Editing an antibody against an Lrp/AsnC family regulator

The target is an Lrp/AsnC family transcriptional regulator from Phyllobacteriaceae, possibly a single domain of it: MKCVFVQFRCRPGTTYDVADEIARREIHSELYSTSGEYDLLAKLYIPEEEDIGRFINDRLLDIDGIERSLTTLTFRAF

The starting antibody Fv, numbered sequentially along each chain: VH: QVQLQESGPGLVKPSETLSLTCTVSGGSISASYVSWGWIRQPPGKGLEWIGSILHTGRTKYNPSLKSRVTISVDTSKNQFSLKMNSMTAADTAVYYCAREEDDIDDGLVMVIRNFFAYWGQGTLVTVSS VL: QSALTQPPSVSGAPGQRVAISCTGSSANIGSGDGVHWYQQLPRTAPKLLIYGDDKRASGVPDRFSGSQSGTSASLVITGLQPEDEADYFCQSRDDSLKTKVFGTGTKVTVL

Modelled complex:
């Protein structure tokens, strides 16, 4: 399993609707609302054989209310 | 280069169902960061988004049309399709298929834009008895 | 029924500048979703010109430019050419209608 973090910036007033839809899809291990440039932070475990961009695109990026996402790759857990 | 081509009947009787297919060539319908859309234009008038589909089968529809529209995808044929029930004279239009895109940087930063980068040539559908 | 209003027509002589407005609301252009612009030559499909307010699509000359401010957007054509005679449409997301909306269209005439 590959661990990645995805941050979402949401249109004003849509953040909790987006969070509810992410939660309904049940593909994240953790999901938080955050301060700063982004509104949500999701932790994902992606199968090693999967393309990270395709996995995220197919499962998350069609959710209404998302304006922008940033994917942070990880290399090693400590 | 990606090309899109609409196919289907040019004439539909009132109350019947329109069925159109868009064939994608020069690229895969399963490409990441794109959606596949239907847009229509009544003669001499503006454009109306009907709906869009991902290669996964997940759809979004214009709420004003949602009750009578179904969009589907067949990835093995590199095609997606439109069905629109209960056609009336007001549905007479040129129907376009298009590839919808977002702004992407290196697969890591995605800016959701939903612009229509590639269009089919369009097919006129007339609703008449 | 369009949430985005454009002037029906604008005109200019060759070499002149024309501007096309796209007037919306806080529910669409004002939400910061990005405005896109399309050129439609007679009896052809629309072609993308500008996306994300101000980014030119591949192959579009730099005499086409876009901007957005408040609840309005503008497409500017400088150095107007005979081949620019076409219909132009803006596009935005509308959060109230929960749909994608196109502008009413503007015919550009080259005198």
């Amino acid at each position: 399993m590959k661990c990645v973090f995805v941050q979402f910036r949401c249109r004003p007033g849509t953040t909790y609707d987006v969070a509810d839809e992410i939660a309904r899809r049940e593909i994240h291990s953790e999901l938080y609302s955050t301060s700063g440039e982004y509104d949500l932070l999701a932790k994902l475990y992606i199968p090693e054989e999967e393309d990270i961009g395709r996995f995220i695109n197919d499962r998350l990026l069609d959710i209404d209310g998302i304006e922008r996402s940033l994917t942070t790759l990880t290399f090693r857990a400590f | 280069q990606v090309q899109l081509q609409e196919s289907g009947p040019g004439l539909v009787k009132p109350s019947e169902t329109l069925s159109l297919t868009c064939t994608v060539s020069g690229g895969s319908i399963s490409a990441s960061y794109v959606s596949w859309g239907w847009i229509r234009q009544p003669p001499g008038k503006g454009l109306e988004w009907i709906g869009s589909i991902l290669h996964t089968g997940r759809t979004k529809y214009n709420p004003s049309l949602k009750s009578r529209v179904t969009i589907s995808v067949d990835t093995s044929k590199n095609q997606f399709s439109l069905k629109m029930n209960s056609m009336t004279a007001a549905d007479t239009a040129v129907y376009y298929c298009a590839r919808e895109e977002d702004d992407i940087d290196d697969g890591l930063v995605m800016v959701i834009r939903n612009f229509f980068a590639y269009w089919g040539q369009g097919t006129l559908v007339t609703v008449s008895s | 029924q369009s949430a985005l209003t454009q002037p029906p027509s604008v005109s200019g002589a060759p070499g002149q500048r024309v501007a096309i407005s796209c007037t919306g609301s806080s529910a669409n252009i004002g939400s910061g979703d990005g405005v896109h612009w399309y050129q439609q030559l007679p009896r052809t499909a629309p072609k993308l010109l500008i996306y994300g307010d101000d980014k030119r699509a591949s192959g579009v000359p730099d005499r086409f430019s876009g901007s957005q401010s408040g609840t309005s957007a503008s497409l500017v054509i400088t150095g107007l050419q005979p081949e620019d005679e076409a219909d132009y449409f803006c596009q935005s997301r509308d959060d109230s209608l929960k749909t994608k909306v196109f502008g009413t269209g503007t015919k550009v005439t080259v005198l």

All structures and effects here are computed predictions, and none has been measured in the lab.

1. Q: What happens with heavy R58H, V109D and V111Y together? A: Computed binding holds about level. In CDR-H2, histidine gives up heavy Arg58's salt bridge to target Asp62, but also removes a positive charge from beside target Arg24 and Arg25. In CDR-H3, heavy Asp109 forms a salt bridge with target Arg68, and heavy Tyr111 hydrogen-bonds to the same arginine. Gains and losses may cancel, and the parent sequence stays as it is.

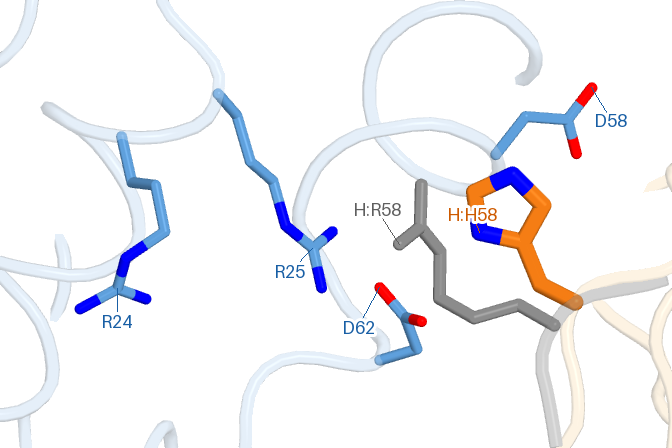
Heavy R58H near target Arg24, Arg25, Asp58 and Asp62, with the old side chain gray, the new one orange and target residues blue. These views use one predicted model apiece and draw its polar contacts as dashes; some don't hold up in repeat predictions, and the text doesn't count them.

2. Q: How do heavy L54I and T56V, both in CDR-H2, fare? A: Computed binding goes up, and this mutant becomes the parent sequence. Heavy Ile54 rests against target Asp62 as leucine did, while heavy Val56 keeps threonine's contact with target Asp58. Heavy Arg58 gains a hydrogen bond to the backbone of target Asp58. The loop may sit a little better, though neither edit can be credited alone.

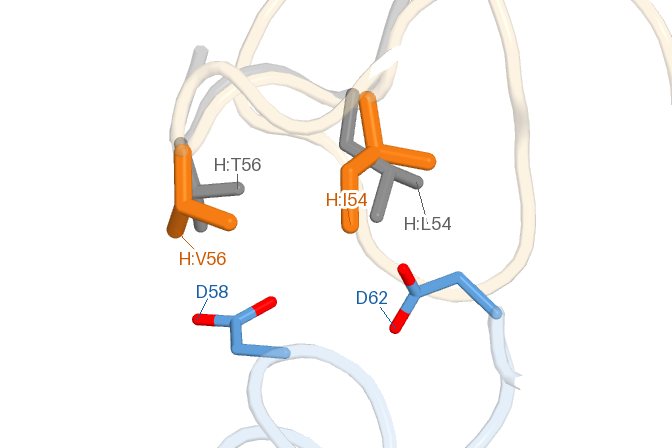
Heavy L54I and T56V with target Asp58 and Asp62.

3. Q: What comes of heavy I54L, E101S and I112R? A: Computed binding rises, and all three edits carry forward. Heavy Arg112 keeps isoleucine's backbone pairing with target Glu67 and adds hydrogen bonds to the backbones of target Leu61 and Ile66, plausibly because its long side chain can reach their carbonyls. The restored heavy Leu54 still meets target Asp62, and heavy position 101 has no lasting target contact either way. Heavy Lys60 gains a salt bridge to target Asp64, while light Asp33 and Arg93 lose their salt bridges and heavy Ser32 loses a hydrogen bond to target Arg54.

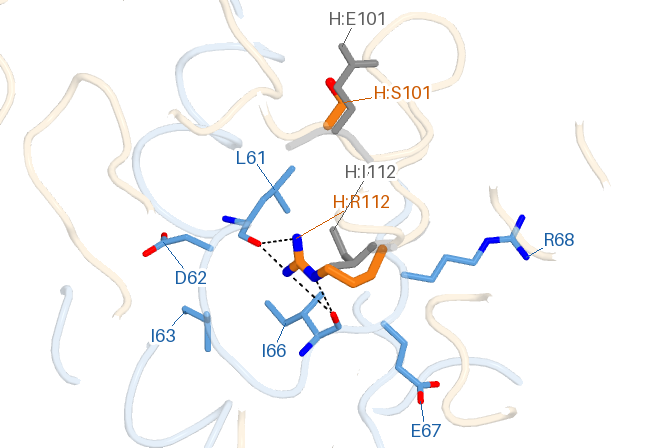
Heavy I112R and E101S, with target residues including Leu61, Ile66 and Glu67.

4. Q: And heavy L54I, R58N and V111A? A: Computed binding goes down sharply, so the parent sequence stands. Heavy Asn58 hydrogen-bonds to target Asp62, but lacks arginine's salt bridge and its bond to the backbone of target Asp58. Heavy Ala111 only grazes target Arg68, which valine lay against. Light Asp33 regains its salt bridge to target Arg11. Since isoleucine was accommodated earlier at heavy 54, the two shortened side chains are the likelier causes.

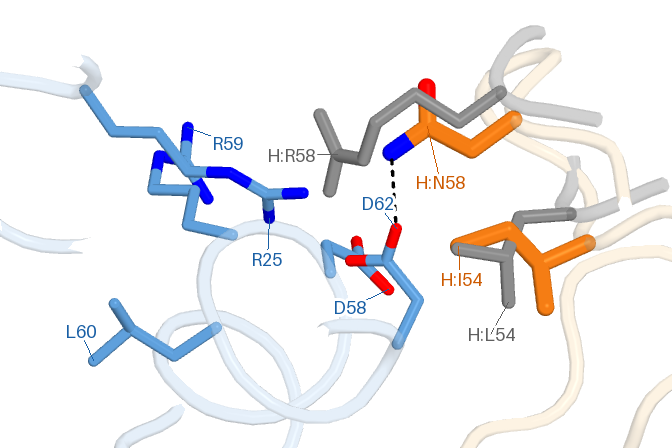
Heavy R58N and L54I near target Arg25, Asp58 and Asp62.

5. Q: What does heavy V56D do by itself? A: It sends computed binding far down, and the mutant has no reliably predicted placement on the target. Heavy Val56 sits against target Asp58, so the edit would bring two negative charges together. Repulsion is a reasonable inference, given that uncharged threonine and valine both fit here. Valine stays.

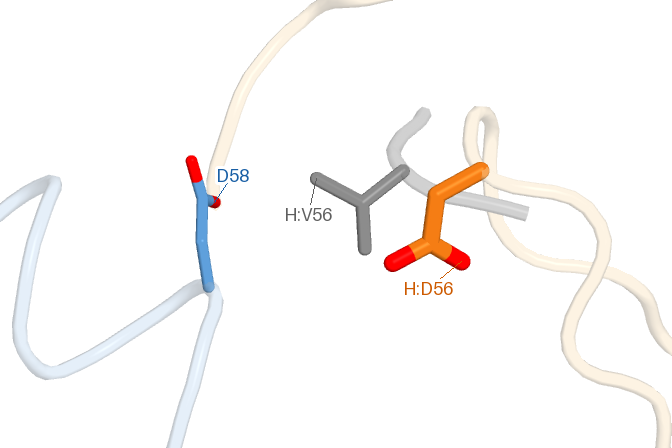
Heavy V56D beside target Asp58.

6. Q: How does the antibody respond to heavy H55R, V109S and R112Y? A: Computed binding drops steeply, the complex becomes uncertain, and the edits are discarded. In the parent sequence, heavy His55 hydrogen-bonds to target Asp58, while heavy Val109 only skims the target. Tyrosine at heavy 112 probably cannot reproduce arginine's bonds to the backbones of target Leu61 and Ile66, but any of the edits could contribute.

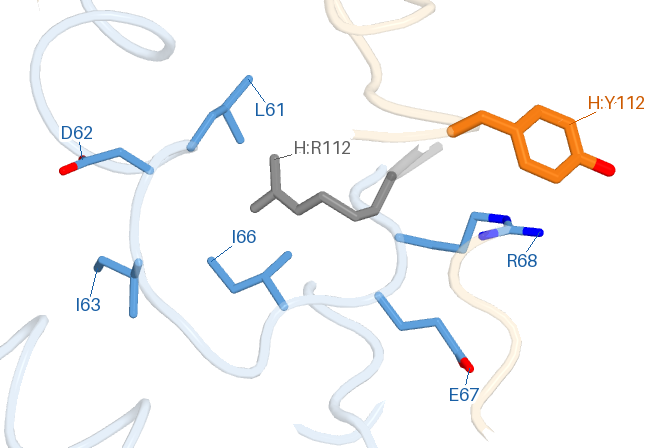
Heavy R112Y among target residues including Leu61, Ile66 and Glu67.

7. Q: What is the effect of heavy M110E in CDR-H3? A: Computed binding goes down a long way, with no dependable binding geometry. Heavy Met110 pairs its backbone with target Ser69 and lays its side chain against target Leu61. Glutamate would put a charge against that hydrophobic residue, likely at a high cost in lost hydration. The parent sequence keeps methionine.

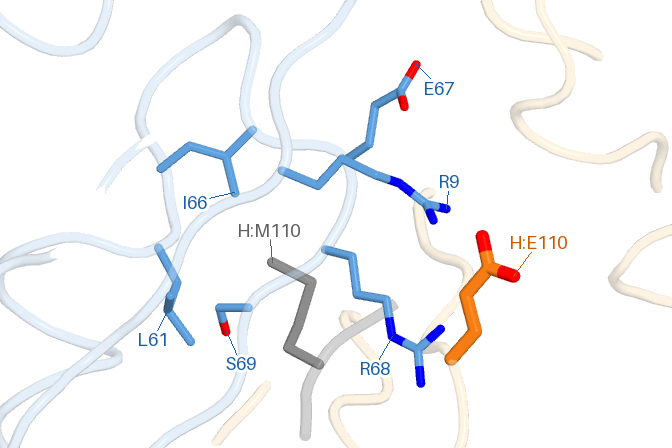
Heavy M110E overlaid on the parent sequence's pose, near target Leu61 and Ser69.

8. Q: What about heavy H55Y on its own? A: Computed binding is essentially unchanged. Like histidine, heavy Tyr55 leans on target Asp58 and hydrogen-bonds to it, and it adds a bond to target Arg54. Elsewhere, heavy Lys60 loses its salt bridge to target Asp64. Either polar ring seems to suit this spot on the target's helix, and histidine is retained.

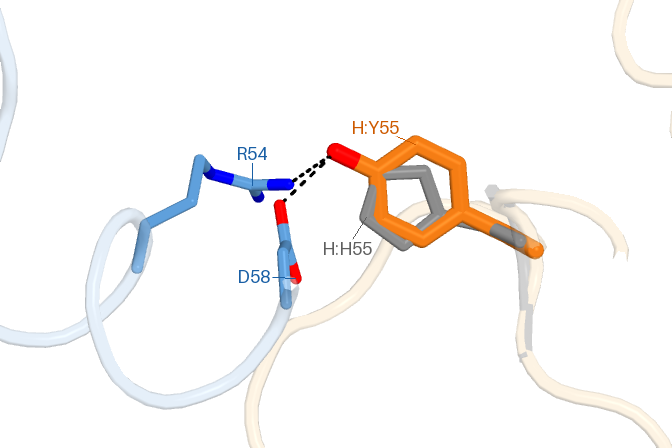
Heavy H55Y with target Arg54 and Asp58.

9. Q: Where do heavy S32D, V56M and R58H lead? A: Computed binding falls heavily, and the mutant cannot be placed with confidence, so it is set aside. Heavy Ser32 in CDR-H1 only brushes target Arg54 and Asn57. Methionine may crowd the spot heavy Val56 occupies beside target Asp58, and histidine would likely forfeit heavy Arg58's salt bridge. That histidine also appeared in the neutral first mutant, so blaming it alone would be unsafe.

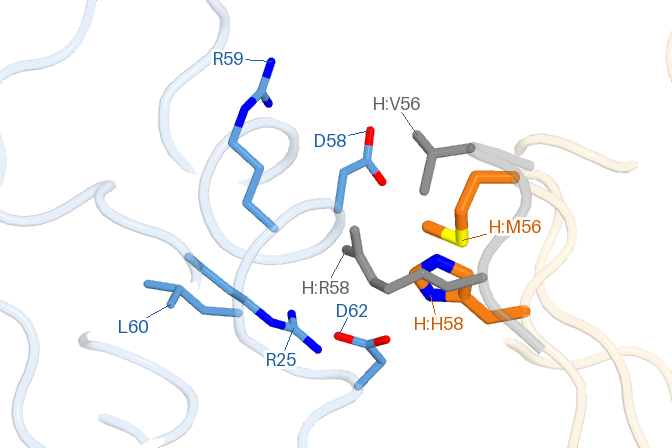
Heavy R58H and V56M near target Arg25, Asp58 and Asp62.

10. Q: What happens when heavy L54D joins light R93F? A: Computed binding goes down greatly, leaving no trustworthy pose, and neither edit is kept. Heavy Leu54 touches target Asp62, so aspartate would set like charges side by side. Phenylalanine would remove light Arg93's positive charge from beside target Arg11, but introduce a rigid ring into CDR-L3. Repulsion between the acids is plausible, though it is not tested separately.

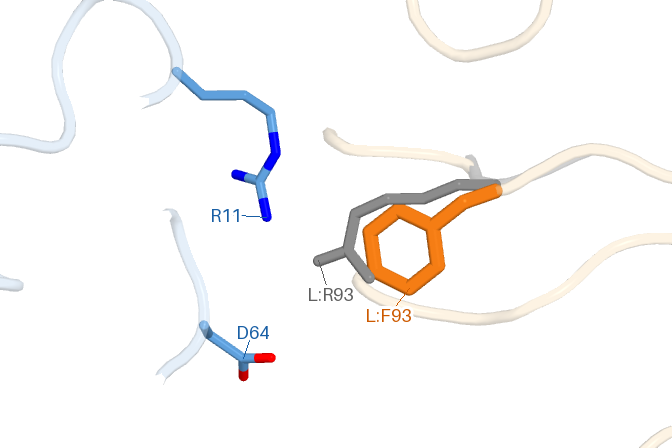
Light R93F overlaid on the parent sequence's pose, with target Arg11 and Asp64.

11. Q: What does heavy D103E in CDR-H3 change? A: Computed binding goes up, and the edit enters the parent sequence. Neither acid makes a persistent contact with the target. Elsewhere, heavy Arg112 gains a hydrogen bond to the backbone of target Ile63, and heavy Lys60 loses its salt bridge to target Asp64. An indirect effect on the loop is possible, but the contacts do not clearly explain the gain.

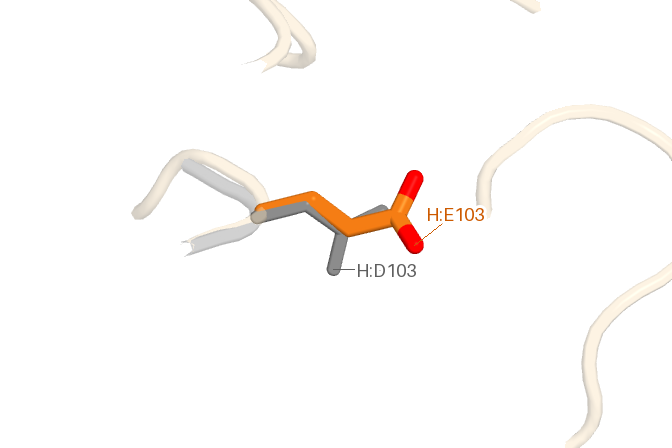
Heavy D103E, with no target residue close enough to be drawn.

12. Q: How do two lysines, heavy R58K and L108K, fare? A: Computed binding is much lower and the arrangement of the complex is uncertain, so both are dropped. Lysine keeps heavy Arg58's charge but lacks the branched tip that may let it engage target Asp62 and the backbone of target Asp58 together. Heavy Leu108 lies against target Thr71 and Leu73, a largely nonpolar surface that probably suits a charge poorly.

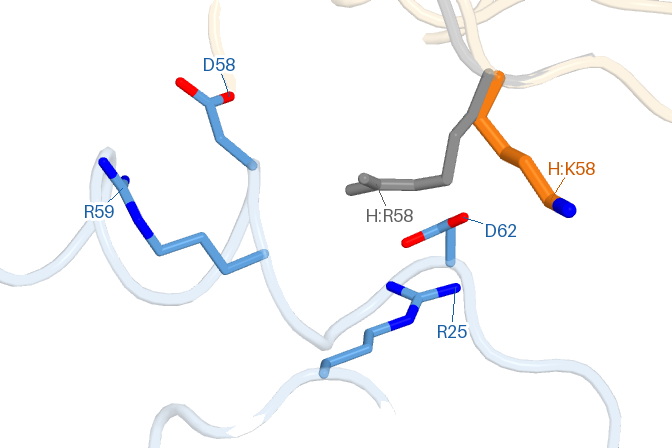
Heavy R58K overlaid on the parent sequence's pose, near target Arg25, Asp58 and Asp62.

13. Q: What follows from heavy S32A, Y33S and L108G? A: A large fall in computed binding follows, with no credible pose, and the parent sequence is unchanged. Heavy Ser32 has little contact to lose. Heavy Tyr33, however, covers target Gly53 and Asn57 and hydrogen-bonds to the glycine's backbone, while heavy Leu108 covers target Thr71 and Leu73. Shrinking both probably strips away contact surface, and glycine may also loosen CDR-H3.

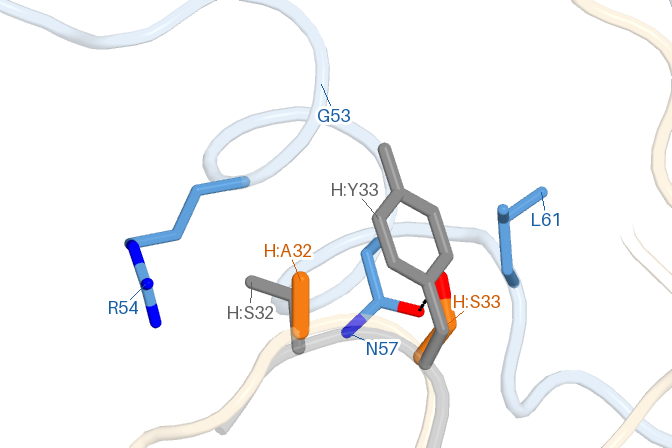
Heavy Y33S and S32A with target Gly53, Arg54, Asn57 and Leu61.

14. Q: And heavy S32L and L108W with light S31N? A: Computed binding goes up, making this mutant the parent sequence. Heavy Leu32 settles against target Arg54 and Asn57, which serine hardly reached. Heavy Trp108 preserves the backbone bond to target Thr71 and the contact with target Leu73, and its broad ring extends to target Ile52. Light Asn31, like serine, only grazes target Glu67. Salt bridges return from heavy Lys60 to target Asp64 and from light Asp33 to target Arg11, while heavy Tyr33 loses touch with target Gly53 and heavy Arg58 sits less closely against target Asp62. Fuller packing is a likely source of the gain.

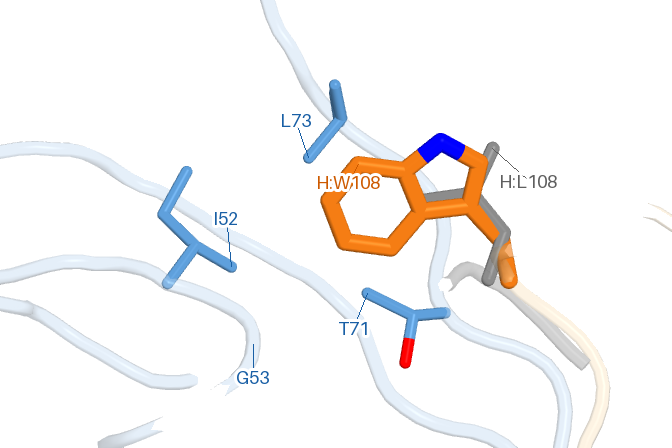
Heavy L108W with target Ile52, Gly53, Thr71 and Leu73.

15. Q: What if heavy L32S reverses just one of those edits? A: Computed binding goes down, so leucine stays. Heavy Ser32 still meets target Asn57 but no longer lies against target Arg54. Heavy His55 also loses a hydrogen bond to that arginine, although heavy Arg58 regains close contact with target Asp62. This single edit shows that leucine contributes to the prediction, perhaps by supporting the arginine's long side chain.

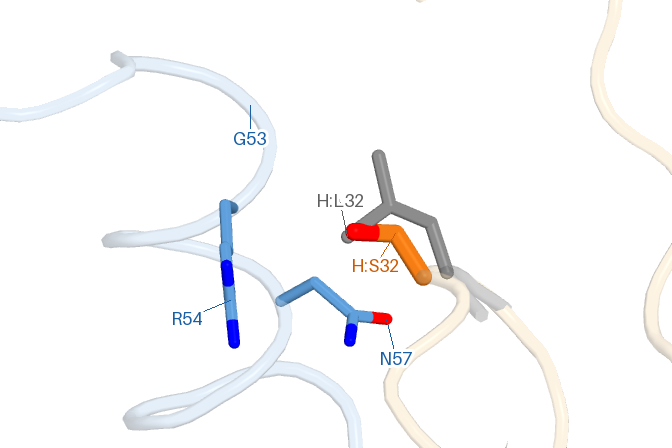
Heavy L32S near target Gly53, Arg54 and Asn57.

16. Q: How do heavy L32F, Y33L and V109Y play out? A: Computed binding declines sharply, no reliable complex emerges, and the edits are left behind. Phenylalanine may be too bulky where heavy Leu32 meets target Arg54 and Asn57. Heavy Tyr33 now rests on target Leu61, which leucine might not reach, and heavy Val109 has only glancing contacts. The three effects cannot be separated.

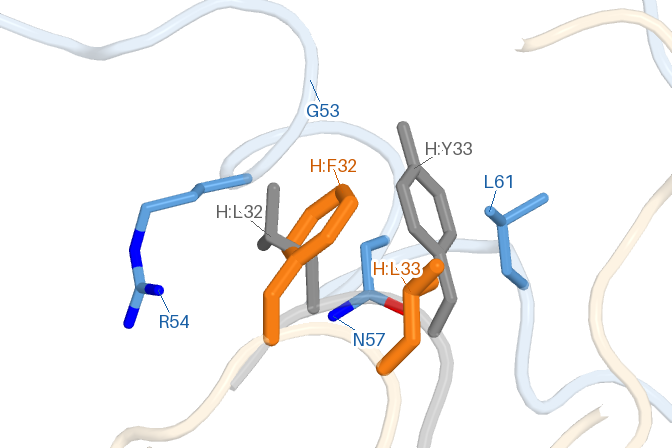
Heavy L32F and Y33L with target Gly53, Arg54, Asn57 and Leu61.

17. Q: What do heavy L54A, R58Y and R112N do? A: They take computed binding far down, leave the pose in doubt and are not adopted. Alanine would reduce heavy Leu54's contact with target Asp62, and tyrosine cannot replace heavy Arg58's salt bridge to it. Asparagine is probably too short for heavy Arg112's bonds to the backbones of target Leu61, Ile63 and Ile66. Losing both positive charges near this acidic stretch may compound the cost.

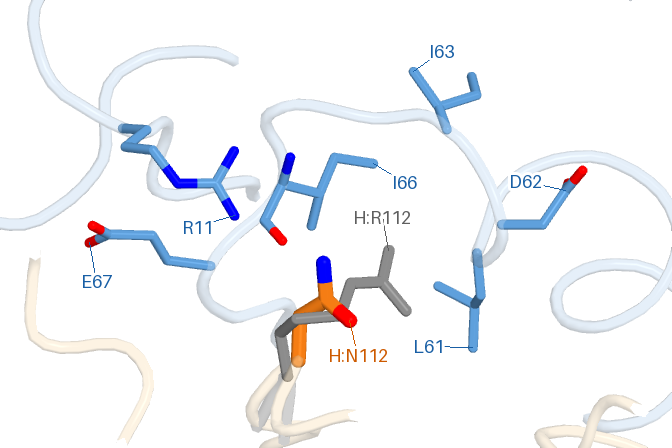
Heavy R112N overlaid on the parent sequence's pose, near target Leu61, Ile63, Ile66 and Glu67.

18. Q: What is the result of heavy S30G in CDR-H1? A: Computed binding stays about the same, and serine is kept. Heavy position 30 hydrogen-bonds to target Arg54 through its backbone, which glycine does too, so the side chain seems to matter little. Light Arg93 gains a salt bridge to target Asp64, while heavy His55 loses its bond to target Arg54.

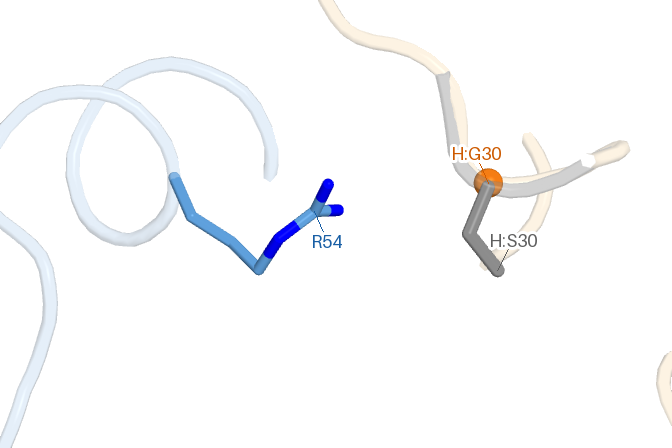
Heavy S30G beside target Arg54.

The best design is mutant 14, with computed binding far above the start and a confidently predicted interface. It carries heavy S32L, T56V, E101S, D103E, L108W and I112R, plus light S31N: VH: QVQLQESGPGLVKPSETLSLTCTVSGGSISALYVSWGWIRQPPGKGLEWIGSILHVGRTKYNPSLKSRVTISVDTSKNQFSLKMNSMTAADTAVYYCARESDEIDDGWVMVRRNFFAYWGQGTLVTVSS VL: QSALTQPPSVSGAPGQRVAISCTGSSANIGNGDGVHWYQQLPRTAPKLLIYGDDKRASGVPDRFSGSQSGTSASLVITGLQPEDEADYFCQSRDDSLKTKVFGTGTKVTVL

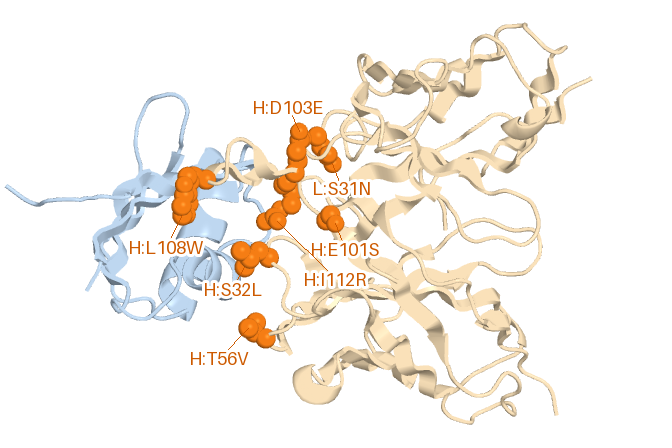
The whole final complex, with the target pale blue, the antibody pale orange and side chains that differ from the start as orange spheres.

So what does this target want? The predictions favor a CDR-H3 that runs alongside its strand, with heavy 108, 110 and 112 pairing backbone to backbone with target Thr71, Ser69 and Glu67. The preferred designs have a large hydrophobic residue at heavy 108, methionine at heavy 110 against target Leu61, valine at heavy 111 against target Arg68, and arginine at heavy 112 to reach the target's backbone.

Along the target's helix and the loop after it, the predictions favor leucine at heavy 32, tyrosine at heavy 33, leucine or isoleucine at heavy 54, histidine or tyrosine at heavy 55, and a small uncharged residue at heavy 56. Charge pairs complete the interface: heavy Arg58 with target Asp62, heavy Lys60 with target Asp64, and light Asp33 and Asp95 with target Arg11.

The clearest things to avoid, judging from single edits, are acids at heavy 56 and 110 and a return to serine at heavy 32. Combined edits also caution, less firmly, against an acid at heavy 54, lysine or glycine at heavy 108, shrinking heavy Tyr33, and replacing heavy Arg58 or Arg112.